# Changing a nanobody against fungal 5-hydroxyisourate hydrolase

The target is a fungal 5-hydroxyisourate hydrolase: MAPAPPARSPITCHVLDSTSGKPAPEMRIRLDRLNTTGFVLQAQGITDKDGRCSTLLPPSTRLEVGIFKITFFTNEWWKNKGVLSFYPFIEIPFEVQSPDDHYHIPCLLSPFSYTTYRGS

The starting nanobody, numbered sequentially along its chain, is: EVQLVESGGGLVQPGGSLTLSCAASGFIFNILEQAWYRQAPGKKRELVAGIFADGRLLYMDSVKGRFTISRDNAKNSVYLQMNSLRAEDTAVYYCATFYVEDDDTSSVWGQGTLVTVSS

Here is the predicted structure of the unmutated complex.
Amino acid sequence: MAPAPPARSPITCHVLDSTSGKPAPEMRIRLDRLNTTGFVLQAQGITDKDGRCSTLLPPSTRLEVGIFKITFFTNEWWKNKGVLSFYPFIEIPFEVQSPDDHYHIPCLLSPFSYTTYRGS
Amino acid sequence: EVQLVESGGGLVQPGGSLTLSCAASGFIFNILEQAWYRQAPGKKRELVAGIFADGRLLYMDSVKGRFTISRDNAKNSVYLQMNSLRAEDTAVYYCATFYVEDDDTSSVWGQGTLVTVSS
Repeated sequence: MAPAPPARSPITCHVLDSTSGKPAPEMRIRLDRLNTTGFVLQAQGITDKDGRCSTLLPPSTRLEVGIFKITFFTNEWWKNKGVLSFYPFIEIPFEVQSPDDHYHIPCLLSPFSYTTYRGS
Repeated sequence: EVQLVESGGGLVQPGGSLTLSCAASGFIFNILEQAWYRQAPGKKRELVAGIFADGRLLYMDSVKGRFTISRDNAKNSVYLQMNSLRAEDTAVYYCATFYVEDDDTSSVWGQGTLVTVSS
């Protein structure tokens, strides 16, 4: 028998804090999709103890083709640690071209820089 | 399984210099950042210096102008030149590499090398 389908959102993220080399837990995440009037809220979440948000959208969600944006509320996260950060938040726009694919957005984070790329 | 091995630590007097080396046992694909960290007794581990994939450098404020990070891709090695050492630089120094693995970000860490700065 085939294994059960994955129980995760079709859009996921992962935040690592490069200043400590550890995950960034309890960070607020926001997902938006672009329509003709601007970006519209699709989902919200919070990173878990491993710095991941795998429950942003229901796993059965079929994505629409289009432009999405994931927002990491990094400055409030840094403020809770007493750290000054250059960015008030980090927005990463990306395009869904294949609704059946999984889209993973990693963020390697410091107070003064971030690195992202498309995962899966 | 790639491993990182630090070397070059030791005892040095204040104002002295040391060069730390971090050698990888093999090639690491898709490197995002290579960095040196340190952990002093009773303190948490902190970033000292980093090199991003595009060559940008990052230094903590207390080491700027005294420490220099560099890398030699042909030798799979990262270096930390430490000049004008102070007692507060005493710590175990670790190197780390952050890279893409299985379409996510992974890291590998060395076991550390001790630097002691004392008169």

All structures and binding effects here are computed predictions, with no experimental measurements behind them.

## 1. Variant L58E

Binder L58, in CDR2, has no steady contact with the target. What happens when it becomes glutamate?

Prediction: The variant ranks higher and becomes the incumbent, the design on which further changes are made. E58 only grazes target S110, so contacts explain little; a charged group may suit this spot better than a hydrophobic one.

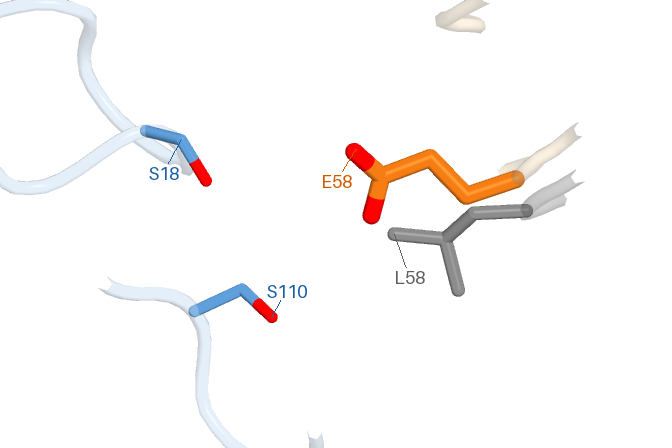
L58E near target S18 and S110, with the old side chain gray, the new one orange and target residues blue. Only one of the repeated predictions is pictured each time, with dashes for its possible hydrogen bonds; only those that persist from model to model count as bonds in the text.

## 2. Variant E33M+T105I

In CDR1, binder E33 brushes target S18 and L108. In CDR3, T105 rests against target L16 and hydrogen-bonds to Y117. How do two hydrophobic replacements fare?

Prediction: The modelled interaction gets stronger, and both changes join the incumbent. M33 packs against target S18, I105 lies across target L16, P106, C107 and L108, and binder F98 now reaches L16 too. Covering this nonpolar strand surface probably outweighs the lost hydrogen bonds, though neither change is tested alone.

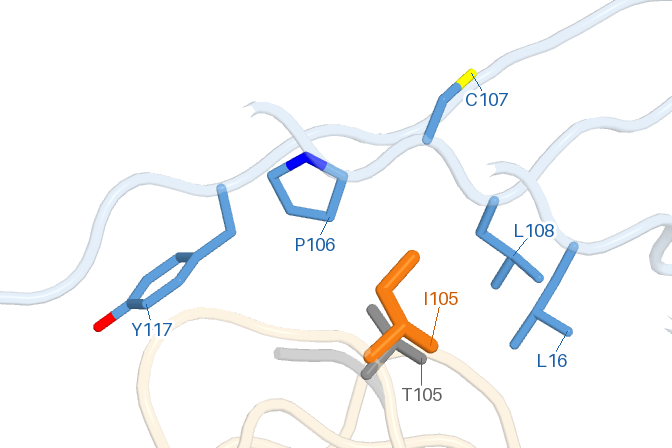
T105I with target L16, P106, C107, L108 and Y117.

## 3. Variant M33R+R56L+D103K

Binder M33 touches target S18, R56 in CDR2 hydrogen-bonds to target S113, and D103 in CDR3 bonds to the backbone of target G119. What does altering the charge at all three do?

Prediction: The variant is heavily disfavored by the calculation, and no reliable binding pose emerges. Lysine cannot accept a hydrogen bond as aspartate can, and leucine's side chain forms none, so lost polar contacts may contribute.

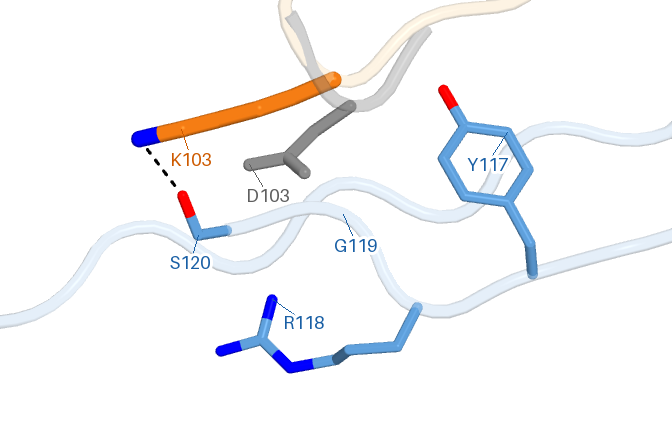
D103K with target Y117, R118, G119 and S120.

## 4. Variant E58L+F98H

Binder E58 grazes target S110, while F98 in CDR3 covers target L16, G21 and L108. What follows from restoring leucine at 58 and placing histidine at 98?

Prediction: The pair ranks far below the incumbent, with no dependable pose. It undoes the earlier gain at 58, and histidine's smaller, polar ring probably matches the target's leucines less well than phenylalanine does.

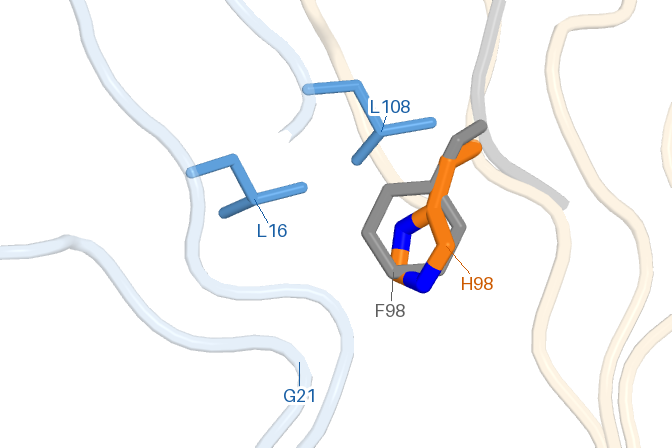
F98H with target L16, G21 and L108.

## 5. Variant V100Q+D103Q+I105Y

Within CDR3, binder V100 leans on target Y117, D103 bonds to target G119, and I105 covers the patch around target L16. How does the loop respond to larger side chains?

Prediction: The modelled interaction gets much weaker, and the binder's placement is uncertain. Tyrosine may crowd the space that isoleucine fills, but either glutamine could also be responsible.

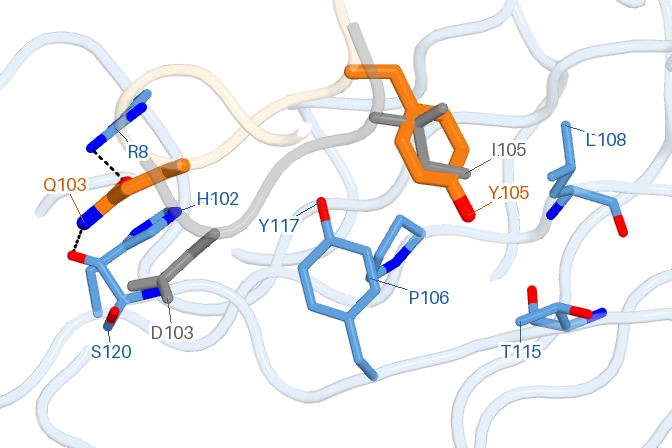
I105Y and D103Q with target residues including P106, L108, T115 and Y117.

## 6. Variant L32K

Binder L32, in CDR1, makes only glancing contact with target L108 and T115. Does lysine here make a difference?

Prediction: It ranks lower than the incumbent. K32 just brushes target T115, and binder I105 loses its contact with target C107. Leucine may support the neighboring hydrophobic packing in a way that a charged side chain does not.

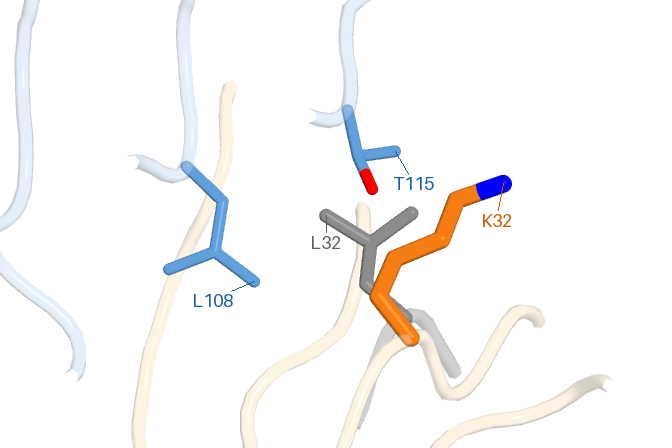
L32K with target L108 and T115.

## 7. Variant R56Y+D103S+I105V

Binder R56 and D103 hydrogen-bond to target S113 and G119, respectively, and I105 spans target L16 and P106 through L108. What if the first becomes aromatic and the others shrink?

Prediction: The calculation strongly disfavors the combination and finds no convincing pose. The shorter side chains may fall short of their partners, and tyrosine may not reproduce arginine's bond.

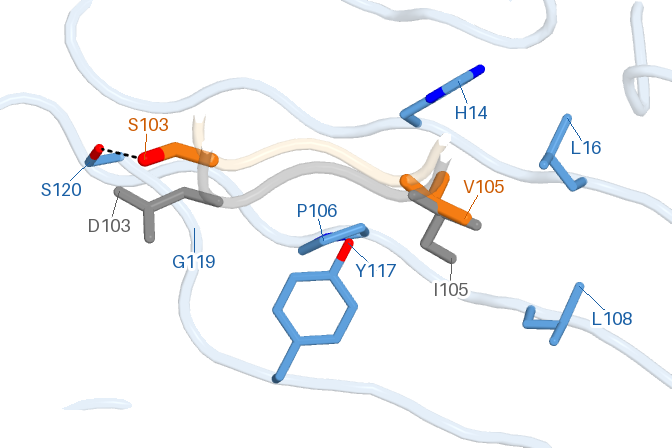
I105V and D103S with target residues including L16, P106, L108 and G119.

## 8. Variant D103Q+D104Q

Binder D103 bonds to target G119. Its CDR3 neighbor D104 packs against and hydrogen-bonds to target H14 and H104, and forms a salt bridge with target R52. Can neutral amides stand in for both acids?

Prediction: The variant ranks far lower and cannot be placed reliably. Glutamine can hydrogen-bond, but it is longer and cannot form a salt bridge, which plausibly matters beside target R52.

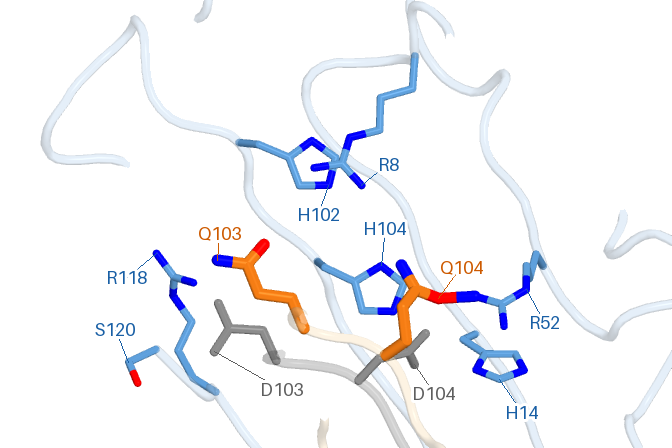
D103Q and D104Q with target residues including H14, R52, H104 and R118.

## 9. Variant E58R+F98E+D104L

Binder E58 skims target S110, F98 sits on target L16, G21 and L108, and D104 engages target H14, R52 and H104. How does redistributing charge across these sites play out?

Prediction: A much weaker modelled interaction results, without a trustworthy pose. An acid facing leucines and a leucine facing a polar cluster both look mismatched, although the changes cannot be separated.

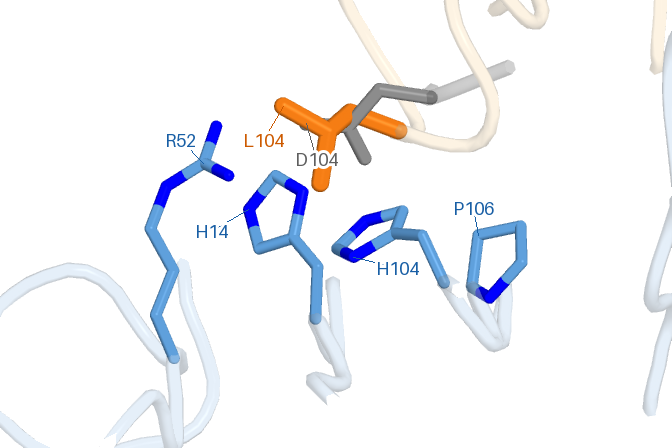
D104L, laid onto the earlier design's pose, with target H14, R52, H104 and P106.

## 10. Variant R56L+D104Q

Binder R56 bonds to target S113, and D104 to target H14, R52 and H104. What happens if both lose their charge while binder D103 stays?

Prediction: This pair is strongly disfavored by the calculation, leaving the pose unresolved. Keeping D103 is not enough, perhaps because polar contacts are disturbed at two separate sites.

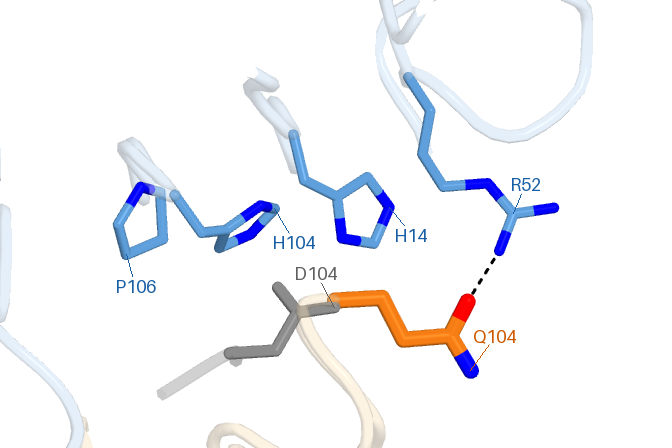
D104Q with target H14, R52, H104 and P106.

## 11. Variant L32Q+R56Q+D104Q

Binder L32 lightly touches target L108 and T115, R56 bonds to target S113, and D104 meets the target's histidines and R52. Does glutamine suit all three positions?

Prediction: The design falls far below the incumbent, with no credible placement. The ability to hydrogen-bond apparently does not replace the shapes and charges of this set of residues.

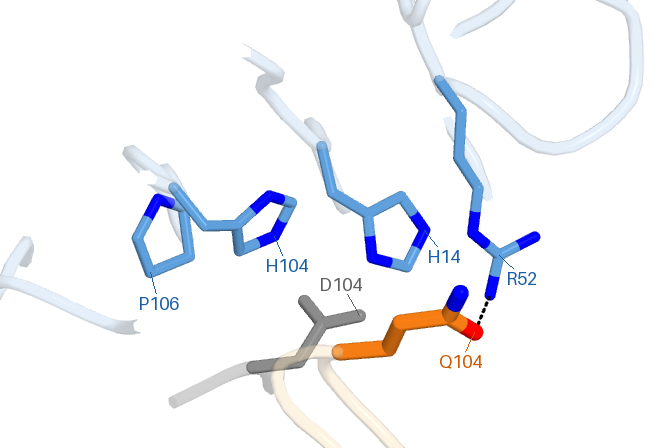
D104Q beside target H14, R52, H104 and P106.

## 12. Variant D103N+D104Q

Binder D103 contacts target G119, and D104 contacts target H14, R52 and H104. What if both become amides, this time preserving the size at 103?

Prediction: The modelled interaction again gets much weaker, and no pose is well supported. With either amide at 103 the result is alike, which suggests that the lost negative charge or the shared D104Q matters more than length at 103.

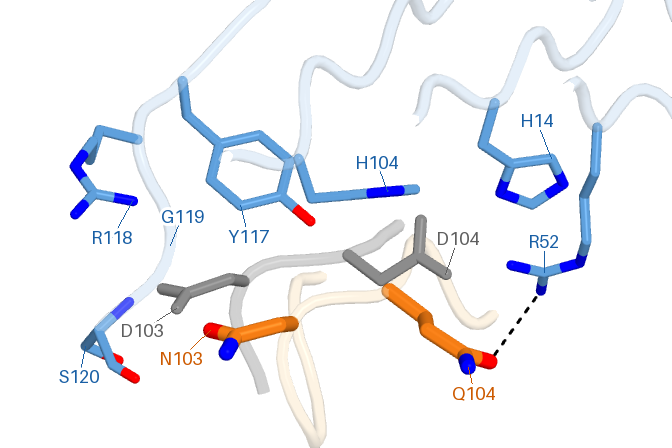
D104Q and D103N with target residues including H14, R52, H104 and G119.

## 13. Variant L32Q

Binder L32 sits at the edge of target L108 and T115. How does an uncharged polar replacement do on its own?

Prediction: It is disfavored by the calculation. Q32 packs against target Y117, yet binder I105 loses target C107, just as with lysine. The shared loss suggests that leucine's nonpolar shape helps seat CDR3.

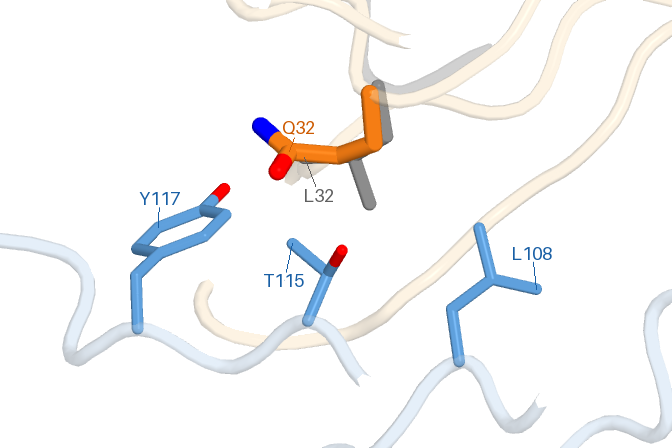
L32Q with target L108, T115 and Y117.

## 14. Variant E58L+D104E

Binder E58 barely reaches target S110, while D104 joins target H14, R52 and H104. What comes of returning to leucine at 58 and lengthening the acid at 104?

Prediction: The variant ranks much lower and lacks a reliable pose. Glutamate keeps the charge, so reach may also matter at 104, but the reversal at 58 clouds that reading.

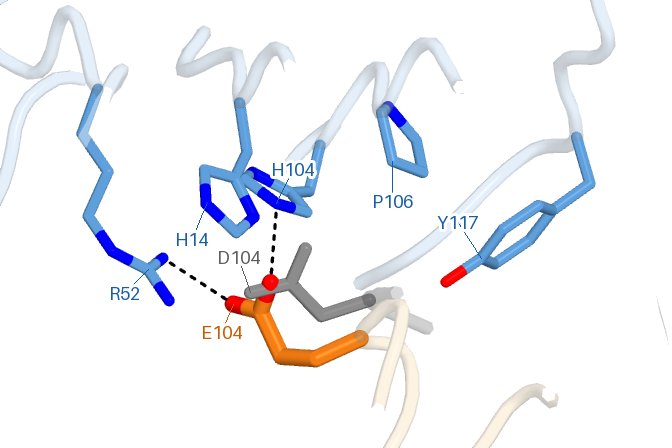
D104E with target H14, R52, H104, P106 and Y117.

## 15. Variant R56Q+I105V

Binder R56 hydrogen-bonds to target S113, and I105 covers target L16, P106, C107 and L108. What is the effect of shortening both?

Prediction: The modelled interaction weakens sharply. Q56 has no steady partner, and V105 touches target H14, L16 and P106 but no longer C107 or L108. The missing bond and the reduced nonpolar coverage could each contribute.

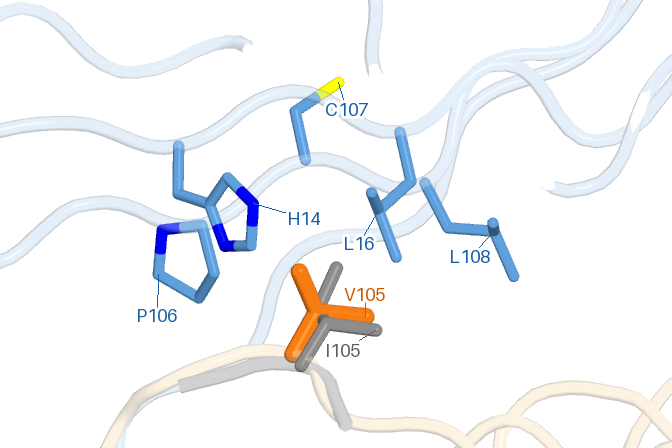
I105V with target H14, L16, P106, C107 and L108.

## 16. Variant V100M+D104V

Binder V100 rests on target Y117, and D104 bonds to target H14, R52 and H104. How does a more hydrophobic CDR3 fare?

Prediction: It ranks lower, though it keeps a defined pose. M100 touches target P106 and Y117, while V104 lies against target H14 and R52 without the former polar bonds. Binder R56 gains a hydrogen bond to target T115, and D103 gains a salt bridge to target R8 and contact with H104. Binder I105, however, loses target C107 and L108. The new contacts seem to compensate only in part.

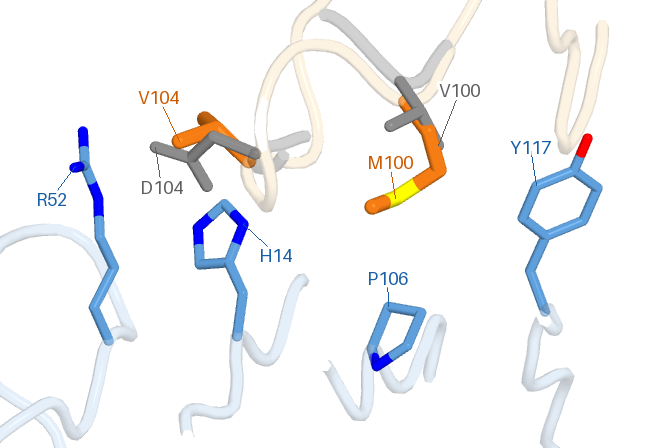
D104V and V100M, with the old binder laid onto the new pose, beside target H14, R52, P106 and Y117.

## 17. Variant D104Q+I105W

Binder D104 occupies the polar site around target R52, and I105 the nonpolar patch around target L16. What happens when both grow?

Prediction: The calculation disfavors the pair by a wide margin and settles on no clear pose. Tryptophan may be too bulky here, but every variant containing D104Q has fared similarly without it.

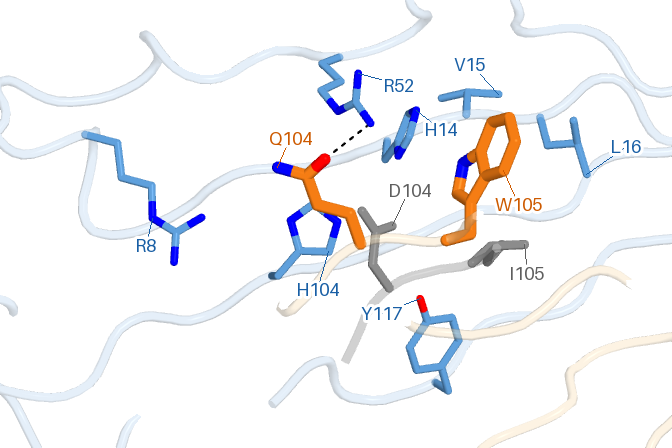
I105W and D104Q with target residues including H14, L16, R52 and H104.

## 18. Variant L32Q+M33W+R56L

Binder L32 grazes target L108 and T115, M33 meets target S18, and R56 bonds to target S113. How do these CDR1 and CDR2 changes fare with CDR3 intact?

Prediction: They rank far lower, and the pose is in doubt. L32Q is already unfavorable alone; crowding by tryptophan or loss of the arginine's bond may add to the cost.

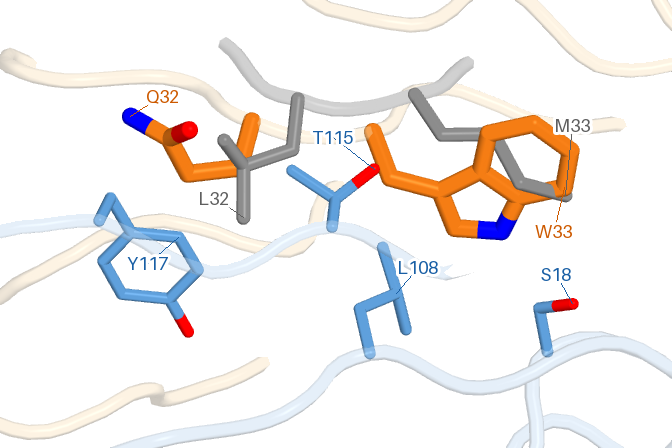
M33W and L32Q with target S18, L108, T115 and Y117.

## 19. Variant F29S+F52Y+A53G

Binder F29 in CDR1 and A53 in CDR2 make no lasting target contact, and F52 in CDR2 only skims target S110. Do changes this peripheral matter?

Prediction: The variant is favored by the calculation, and all three changes enter the incumbent. Y52 lightly touches target S110, S113 and T115, while S29 and G53 have no steady partners. Tyrosine's hydroxyl may suit that polar surface, but such faint contacts do not establish the cause.

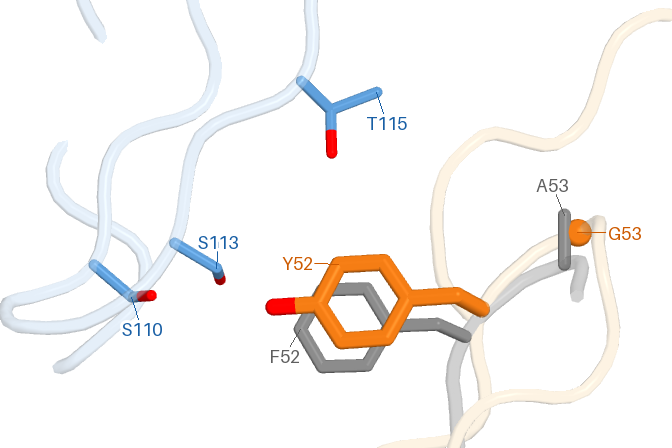
F52Y and A53G with target S110, S113 and T115.

## What this target wants from a binder

The best design carries F29S+E33M+F52Y+A53G+L58E+T105I and ranks far above the start, with a confidently predicted interface. Its sequence is: EVQLVESGGGLVQPGGSLTLSCAASGFISNILMQAWYRQAPGKKRELVAGIYGDGRLEYMDSVKGRFTISRDNAKNSVYLQMNSLRAEDTAVYYCATFYVEDDDISSVWGQGTLVTVSS

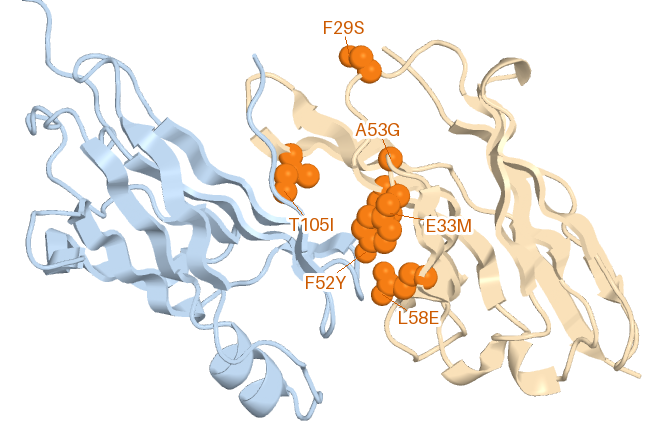
The whole final complex, with the target pale blue, the binder pale orange and side chains that differ from the start as orange spheres.

The predictions favor a hydrophobic center. Binder F98 and I105 cover the target's strand surface around L16 and L108, and M33 now meets L108 as well. Binder L32 and V100 pack against target Y117, to which N30 hydrogen-bonds. The framework, never varied, also contributes: binder Y37, R45 and L47 bond to the backbone of the target's S18 to S20 loop, and W109 rests on target G21.

Beside that center, the predictions favor short acids: binder D104 for target H14, R52 and H104, and binder D103 for a salt bridge to target R118 and a backbone bond to G119. At the binder's edge, they prefer glutamate to leucine at 58 and favor S29, Y52 and G53 as a group. R56 is worth retaining, since every variant replacing it ranks far lower, although it is not among the final design's main contacts.

The calculations argue against lysine or glutamine at binder position 32. Less directly, because these changes always come with others, they also argue against polar residues at 98, larger or smaller side chains than isoleucine at 105, and replacing the aspartate at 103 or 104.